# Swapping side chains in an antibody Fv against a metal-sulfur cluster assembly factor

Our target is a metal-sulfur cluster assembly factor from Actinomycetota.

Here is its sequence: MTVVDQDDIREAMKQVDDPELGINVVDLGLLYEVRVDEGTGKVDLDMTLTSMGCPLTDQIIADVRKFVEPLDGVTAVDVNWVWDPPWGPDKMTDDGKLMMKVMGYG

And here is the starting antibody Fv, numbered sequentially along each chain: VH: EVQLVQSGAEVKKPGSSVKVSCKASGGTISNYIISWVRQAPGQGLEWMGAIIPIIGITNYAQKFQGRVTITADESTSTAYMELSSLRSEDTAVYYCARQDLTTDYFEYWGQGTLVTVSS VL: NFMLTQPHSVSESPGKTVTISCTRSSGSSIGSYIQWYQQRPGSAPTTVIYENTKRPSGVPDRFSGSIDSSSNSASLTISGLKTEDEADYYCQSYDFFSNISIFGGGTKLTVL

This is the structural model for those sequences.
Amino acid sequence: MTVVDQDDIREAMKQVDDPELGINVVDLGLLYEVRVDEGTGKVDLDMTLTSMGCPLTDQIIADVRKFVEPLDGVTAVDVNWVWDPPWGPDKMTDDGKLMMKVMGYG
Amino acid sequence: EVQLVQSGAEVKKPGSSVKVSCKASGGTISNYIISWVRQAPGQGLEWMGAIIPIIGITNYAQKFQGRVTITADESTSTAYMELSSLRSEDTAVYYCARQDLTTDYFEYWGQGTLVTVSS
Amino acid sequence: NFMLTQPHSVSESPGKTVTISCTRSSGSSIGSYIQWYQQRPGSAPTTVIYENTKRPSGVPDRFSGSIDSSSNSASLTISGLKTEDEADYYCQSYDFFSNISIFGGGTKLTVL
């Protein structure tokens, strides 16, 4: 019996980039909640976007499945898009803010 | 305690350039953001641009693009702002300010440098 | 880029409470942190509020900041007004997409 650790899921999610910004969704603060059904191994992710009109949500979902489904104890992963609270730059980690300043805009 | 000490007041003619220095004491500039903010007489604060000295990247407000150059000398902990093609509306107090790489605010400010542009 | 709009001036009597607004222009929620700076005549600005609500060490607790997402605005509130609070007050935010800092137009506080 394998019980997937929420921290392992969050670490895997650091490989999932926002395709418009090129920064991972964890450092951007786009991953609001991780829920694991320990009886089934189903993972539910509450996620948001920097804008509601992002055309690349299918690419993000594909990457989530690519990096999370292979984890031991995971049988399925679903992304649930949420808009409350609305995303703002204050949701970013310190590393995310640094990446924004260094990589693409200065 | 960090202090930002700026060069003294300057009087300039239209069409000339000015270069203002900002020296950090009690700290470094290398892994910080150094911004330049100006204030015309009786007016508000206006951000001009910034540098991240450790990687040498600058960003400028569109209004000043092409006229402003911000540089840094890490060995002396000094940032510089040069404004060219001066006009009378460039008369202002010019401030430098230091911002941590991850925070959103200007924690330390220089004392300001008055630049007067008159014929 | 967005703009930050402040009233040109406010006034209030010593001991009373004043609130200074800062409204973000057009369409998007006020999601970036808002800072507030105090500038006394002849002096450089100093921070009184950062990250919407936090006070730097040495700033009295009669200074407070708040956010109202429904009106896309931030507020600086000063209670127990003192004559030394007479100054210009600026809100400021950072646009992480263009990497620029944006200041409000400033508010002159008169303590009558």

Nothing here is measured; every structure and binding outcome is a computational prediction.

## Heavy-chain I57R + light-chain N99Q

This pair leaves the Fv a weaker binder, by prediction. In the starting design, our first incumbent, heavy-chain Ile57 grazes the target's Val102 and Gly106, while light-chain Asn99 rests against its Tyr105. The mutant has no reliably modelled position on the target, so I have no new contacts to examine and cannot separate the swaps. We keep the starting design.

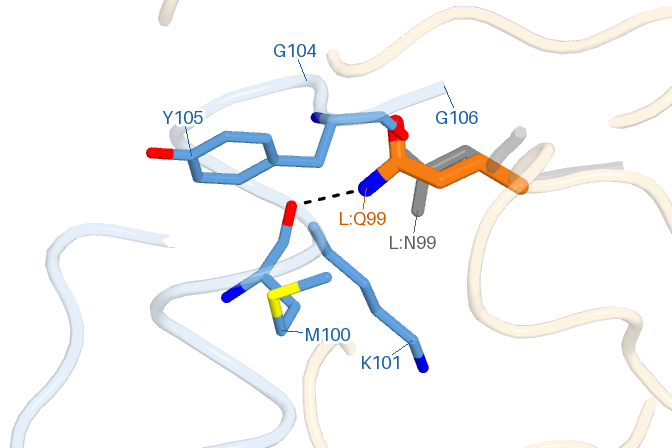
Light-chain N99Q beside target Met100, Lys101 and Tyr105, with the old side chain gray, the new one orange and target residues blue. Only one of the repeated predictions is pictured each time, with dashes for its possible hydrogen bonds; the text goes by what most predictions agree on, which may be fewer bonds.

## Heavy-chain D104T + light-chain S29H

My guess, from the prediction, is that these swaps weaken binding. Heavy-chain Asp104 has no consistent partner here, and light-chain Ser29 only brushes target Pro86 and Trp87. Yet the mutant cannot be placed with confidence. Such slight contacts don't explain the loss, and we drop both swaps.

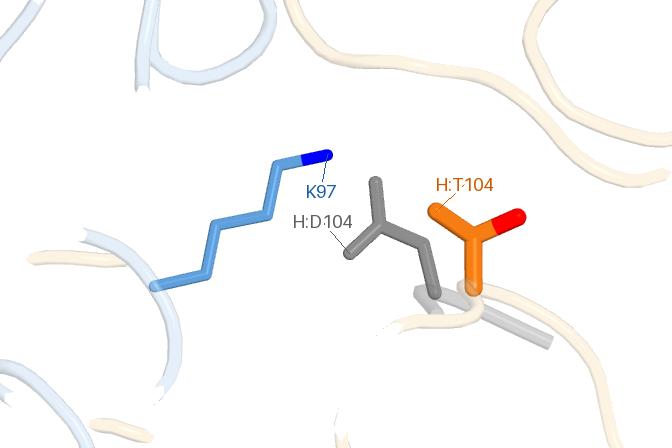
Heavy-chain D104T near target Lys97, with the mutant laid onto the earlier design's pose.

## Light-chain Y94L + F97R

As long as this pair is included, the Fv is predicted to underperform the incumbent. Light-chain Tyr94 lies against target Lys101, and light-chain Phe97 against target Trp87 and Met100. With both rings gone, no convincing complex forms. Arginine seems a poor match for those nonpolar neighbours, but either swap could be responsible. Neither stays.

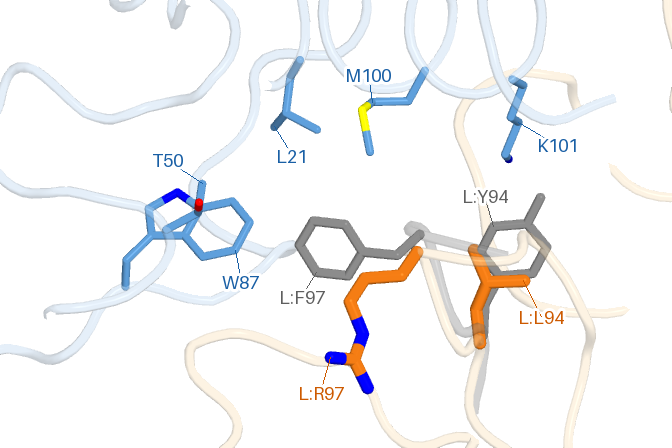
Light-chain Y94L + F97R, laid onto the earlier design's pose, near target Trp87, Met100 and Lys101.

## Light-chain N99Q

N99Q alone is expected to lower affinity for the target. Glutamine keeps the amide of light-chain Asn99 but adds a methylene, and the modelled binding mode again becomes uncertain. I infer that the spot beside target Tyr105 suits the shorter reach. We discard this swap, which could account for our first mutant's loss without any help from heavy-chain I57R.

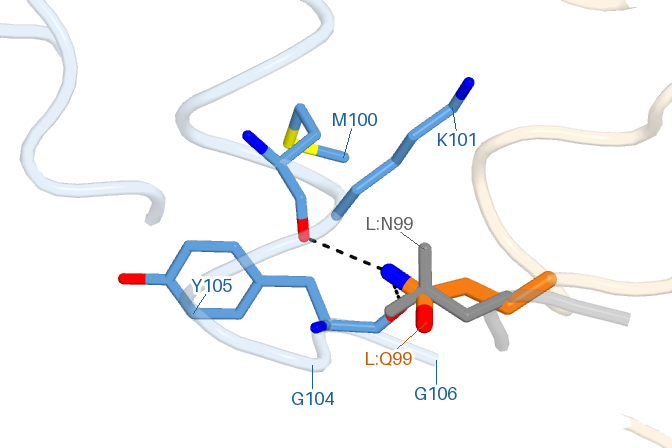
Light-chain N99Q with target Met100, Lys101, Gly104, Tyr105 and Gly106.

## Light-chain F96Y

F96Y gives a predicted gain in affinity. Light-chain Phe96 sits among target Pro89, Met92, Lys97, Met100 and Lys101, and tyrosine keeps all those neighbours. A ring suits proline, methionine and the hydrocarbon stems of lysines. The added hydroxyl may suit the patch's polar edge, but no new hydrogen bond appears to explain the gain. This mutant becomes the incumbent.

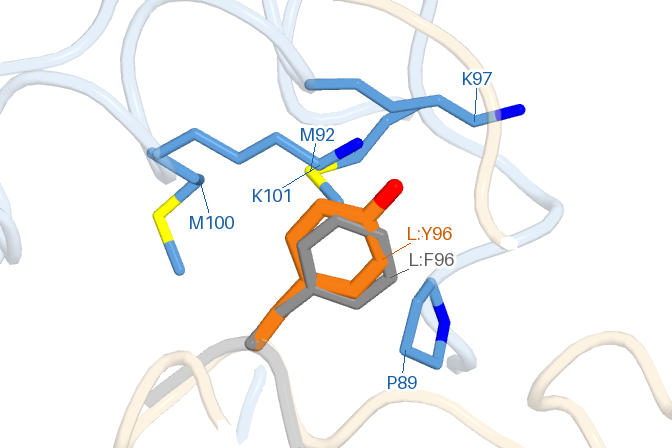
Light-chain F96Y among target Pro89, Met92, Lys97, Met100 and Lys101.

## Heavy-chain T103S

T103S leaves the Fv about as good a binder in the prediction. Heavy-chain Thr103 makes a backbone hydrogen bond to target Lys101, and serine preserves it, so the methyl group looks dispensable. Elsewhere, light-chain Phe97 picks up target Leu21, without a net benefit. The incumbent stays.

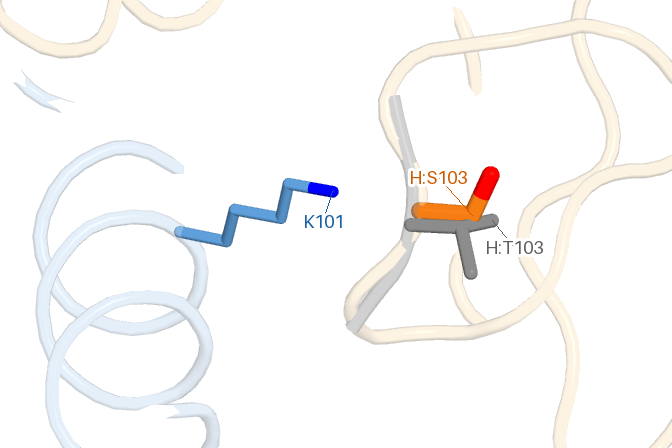
Heavy-chain T103S next to target Lys101.

## Heavy-chain T58L + D104R

My reading of the prediction is that this pair weakens binding greatly. In the incumbent, heavy-chain Thr58 skims target Tyr105, and heavy-chain Asp104 now forms a salt bridge with target Lys101. The mutant finds no dependable placement. Reversing a charge beside a lysine is a plausible cause, though the leucine may contribute. We keep neither.

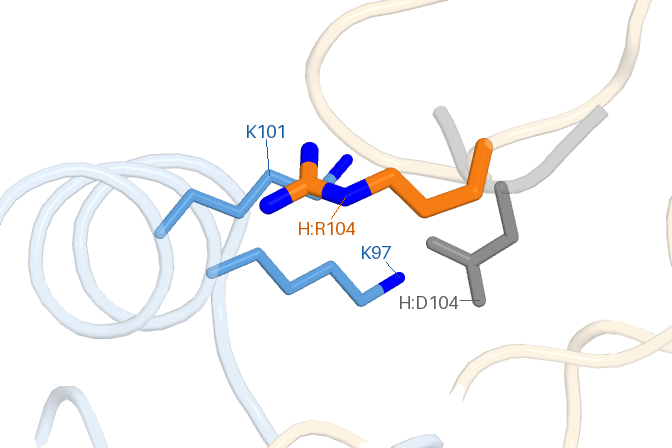
Heavy-chain D104R, laid onto the earlier design's pose, near target Lys97 and Lys101.

## Light-chain S32F + Y33R

With these swaps included, the Fv is expected to fall far behind the incumbent. Light-chain Ser32 lightly touches target Pro89, and light-chain Tyr33 leans on target Asp90. You might picture arginine pairing with that aspartate, but the mutant yields no trustworthy complex. I cannot tell which swap does the damage, and both go.

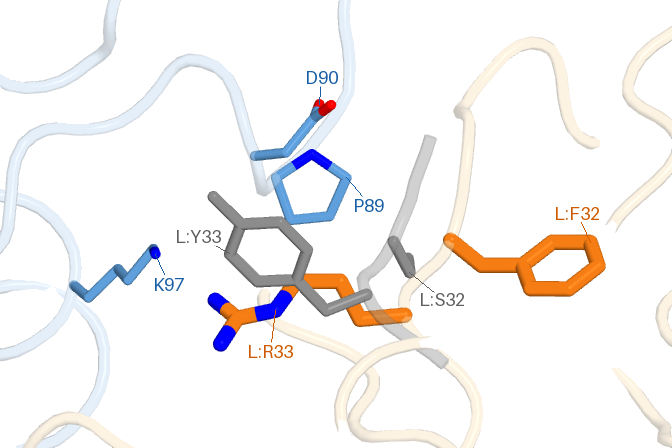
Light-chain S32F + Y33R near target Pro89, Asp90 and Lys97.

## Light-chain I30V + S32Y

This pair is expected to raise affinity for the target. Light-chain Ile30 has no stable contact, whereas valine there meets target Pro86. Light-chain Tyr32 settles against target Pro89, which serine hardly reaches, and light-chain Phe97 gains target Leu21. Prolines offer nonpolar faces that plausibly suit both new side chains, although I cannot divide the credit. Both swaps enter the incumbent.

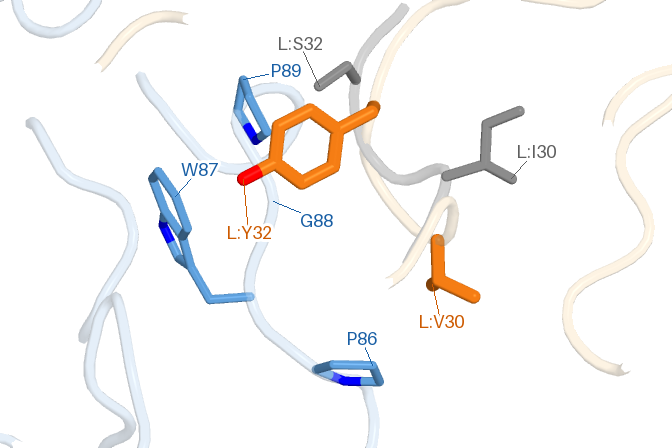
Light-chain I30V + S32Y along target Pro86, Trp87, Gly88 and Pro89.

## Light-chain G31S + Y33L

Here the predicted result is an affinity loss. Light-chain Gly31 shares a backbone-to-backbone hydrogen bond with target Asp90; serine makes only glancing contacts around it. Light-chain Leu33 keeps the tyrosine's contact with target Asp90 and adds Pro89. But light-chain Tyr32 loses that proline, and light-chain Asn99 loses its hydrogen bond to the backbone of target Met100. Glycine may permit a loop shape that serine disfavors, though this pair cannot prove it. The incumbent stands.

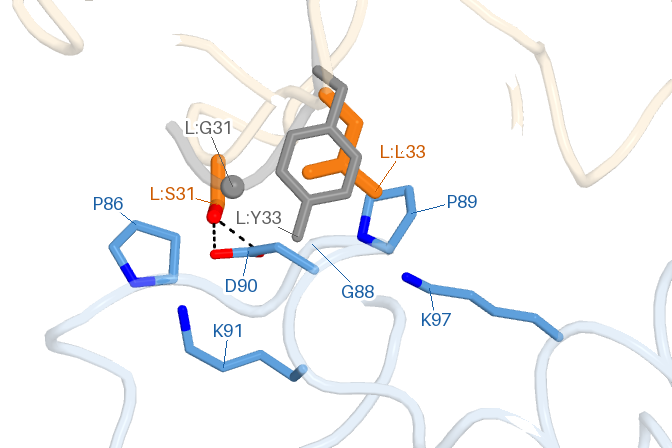
Light-chain G31S + Y33L near target Pro86, Gly88, Pro89 and Asp90.

## Heavy-chain I57K

I57K makes the Fv a stronger predicted binder. Heavy-chain Ile57 now contacts target Val102 and Tyr105, while lysine lies along Tyr105 and Gly106, at the end of the target sequence. Its long, flexible stem may follow that tail better while leaving the charge exposed to water. No salt bridge appears. We carry this swap forward.

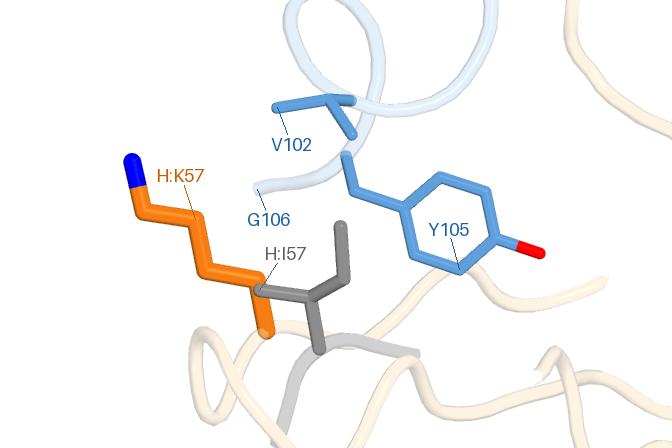
Heavy-chain I57K beside target Val102, Tyr105 and Gly106.

## Heavy-chain T102K + D104E

My guess, going by the computation, is that binding is essentially unchanged. Heavy-chain Lys102 keeps threonine's contact with target Asp94 and adds Leu98. Heavy-chain Asp104 only grazes target Lys101 in this incumbent, and glutamate grazes Lys97 instead. The charges look complementary, yet neither new residue forms a salt bridge. We stay with the incumbent.

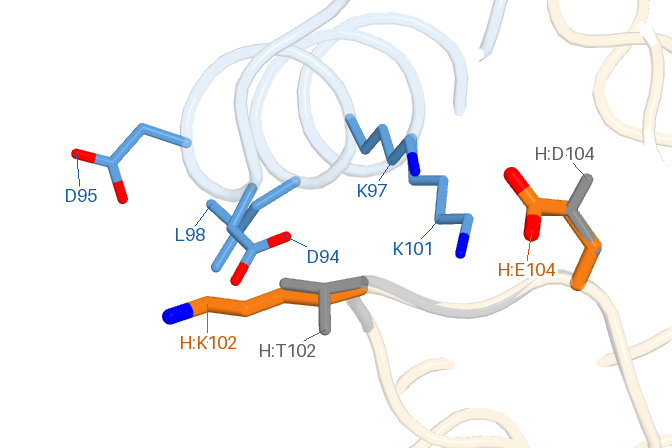
Heavy-chain T102K + D104E near target Asp94, Lys97, Leu98 and Lys101.

## Light-chain S101D

With S101D included, the Fv is predicted to track the incumbent closely. Neither serine nor aspartate at this light-chain position holds a target contact. Elsewhere, heavy-chain Asn59 gains a hydrogen bond to the backbone of target Gly106, heavy-chain Asp104 a salt bridge with target Lys101, and light-chain Asn99 a contact with target Gly104. These additions bring no clear advantage, so we leave the swap behind.

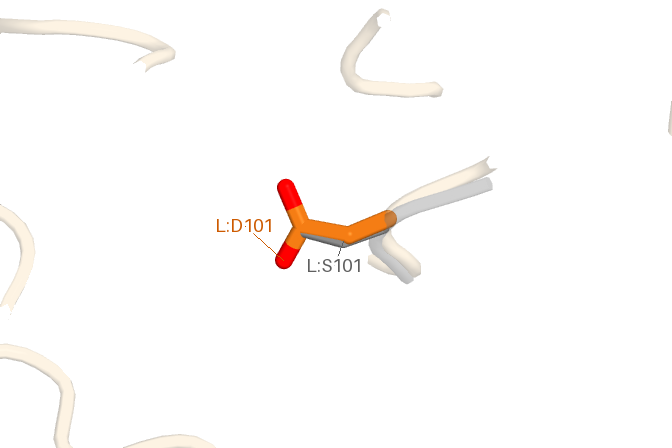
Light-chain S101D, with no target residue close enough to be drawn.

## Heavy-chain I55V

I55V is expected to leave affinity about intact. Heavy-chain Ile55 presses against target Val102, and the shorter valine only just reaches it. Apparently this nonpolar contact can loosen at little cost. The incumbent keeps its isoleucine.

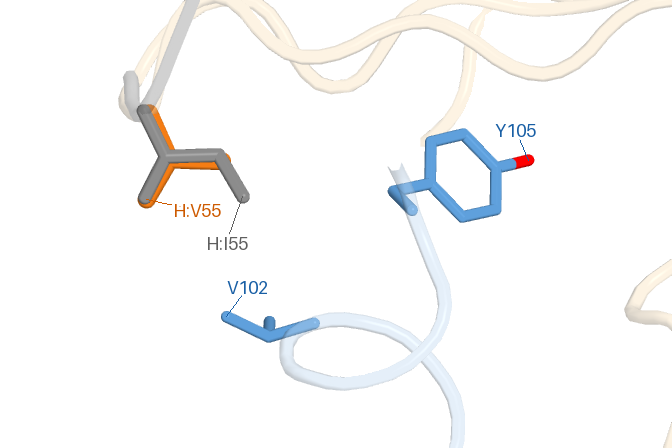
Heavy-chain I55V near target Val102 and Tyr105.

## Heavy-chain I52V

I52V brings a predicted loss of affinity. Heavy-chain Val52 still meets target Tyr105, as isoleucine does. However, heavy-chain Ile33 loses target Lys101, and light-chain Asn99 trades target Tyr105 for Gly104. Heavy-chain Asp104 gains its salt bridge with target Lys101, evidently without compensating. I suspect the extra methyl group helps seat the surrounding residues, and we keep isoleucine.

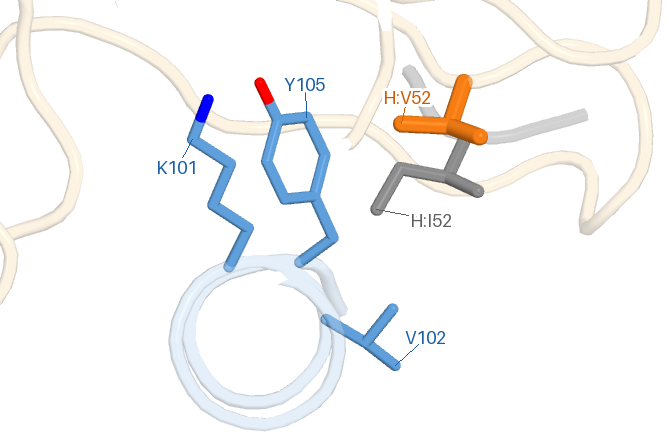
Heavy-chain I52V with target Lys101, Val102 and Tyr105.

## Light-chain Y94I

Y94I leaves the Fv a far weaker binder, as modelled. Light-chain Tyr94 supports target Lys101, but isoleucine makes no lasting contact. The effect spreads: heavy-chain Leu101 loses its backbone hydrogen bond to that lysine, and heavy-chain Ile55 and Thr102 lose target Val102 and Asp94, respectively.

Heavy-chain Asp104 and light-chain Asn99 make new polar contacts with the lysine, and heavy-chain Asn59 reaches target Gly104, without rescuing the mutant. The tyrosine probably helps organize both chains around target Lys101, and it stays.

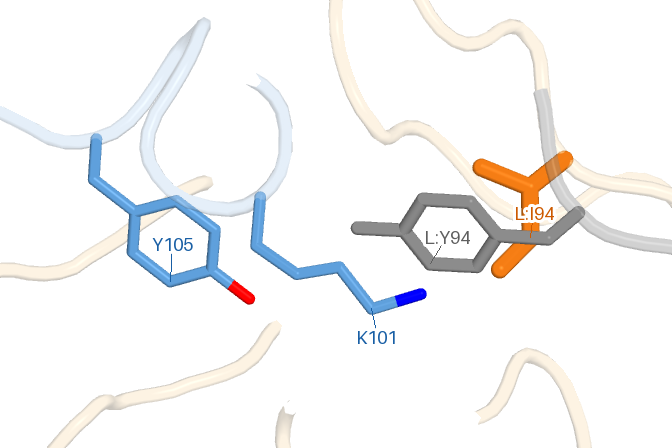
Light-chain Y94I near target Lys101 and Tyr105.

## Heavy-chain K57W + light-chain Y94W

My expectation from the modelling is that this pair weakens binding severely. Light-chain Trp94 still contacts target Lys101, as light-chain Asn99 now does too. But heavy-chain Trp57 gives up the lysine's hold on target Tyr105 and Gly106, merely brushing Lys101 and Val102. Heavy-chain Ala50 and Ile52 also lose target Tyr105, and heavy-chain Thr58 loses its backbone hydrogen bond with target Gly106. Bulk at either position could be dislodging the target's tail. We take neither swap.

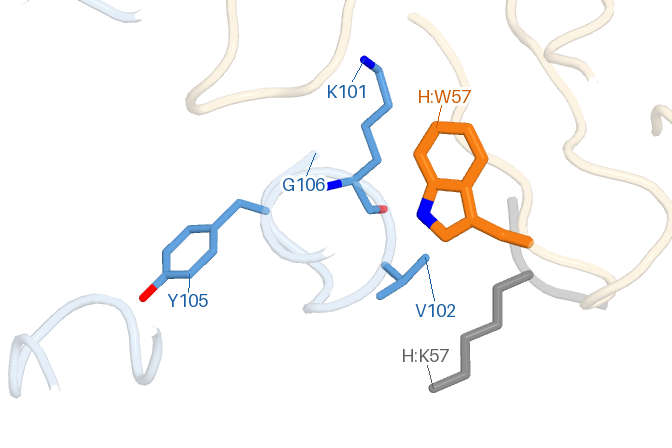
Heavy-chain K57W near target Lys101, Val102, Tyr105 and Gly106.

## Light-chain F97H

As long as F97H is present, the Fv is predicted to trail the incumbent. Light-chain Phe97 nestles among target Leu21, Thr50, Trp87 and Met100, whereas histidine retains only a faint touch on Thr50. A smaller, more polar ring seems ill suited to this largely hydrophobic patch. Phenylalanine stays.

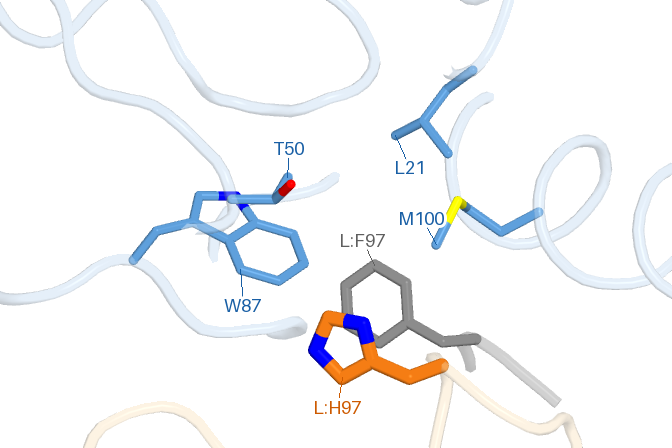
Light-chain F97H with target Leu21, Thr50, Trp87 and Met100.

## Heavy-chain I57K + light-chain I30V + S32Y + F96Y

These are the swaps in our best design. It is predicted to bind far better than the starting Fv, and its interface is modelled with confidence.

Here is its sequence: VH: EVQLVQSGAEVKKPGSSVKVSCKASGGTISNYIISWVRQAPGQGLEWMGAIIPIIGKTNYAQKFQGRVTITADESTSTAYMELSSLRSEDTAVYYCARQDLTTDYFEYWGQGTLVTVSS VL: NFMLTQPHSVSESPGKTVTISCTRSSGSSVGYYIQWYQQRPGSAPTTVIYENTKRPSGVPDRFSGSIDSSSNSASLTISGLKTEDEADYYCQSYDYFSNISIFGGGTKLTVL

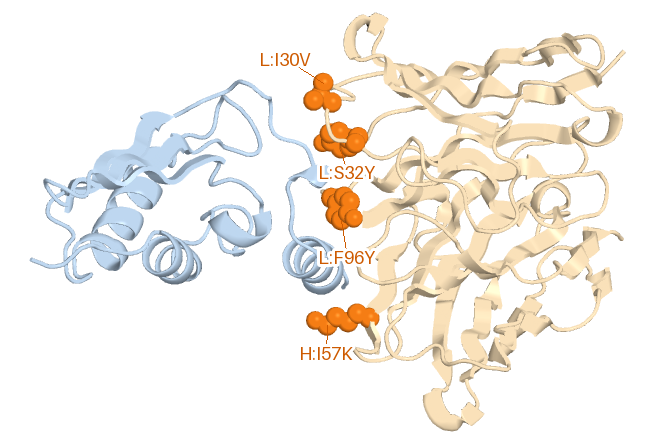
The whole final complex, with the target pale blue, the binder pale orange and the side chains that differ from the start as orange spheres.

So what does this target want? The predictions favor light-chain aromatics at the centre: Tyr94 against target Lys101, Tyr96 among the neighbouring methionines and lysines, and Phe97 in the hydrophobic patch around target Trp87. Heavy-chain Asp100, Leu101 and Thr103 add backbone hydrogen bonds to target Lys101.

Along the target's loop from Pro86 to Asp90 at the start of a helix, they favor light-chain Val30 and Tyr32 together, with light-chain Gly31 and Tyr33 retained. Around target Tyr105, they favor isoleucine at heavy-chain position 52, a flexible lysine at heavy-chain position 57 and the short amide of light-chain Asn99. Heavy-chain positions 55 and 103 tolerate slightly smaller side chains.

The predictions argue against trading light-chain Tyr94 for an aliphatic residue, making light-chain Phe97 polar, lengthening light-chain Asn99 or trimming heavy-chain Ile52. Less certainly, because the swaps come in pairs, they disfavor removing the negative charge at heavy-chain position 104 and putting tryptophans at heavy-chain position 57 and light-chain position 94. Above all, they favor swaps that preserve the arrangement around target Lys101 and Tyr105.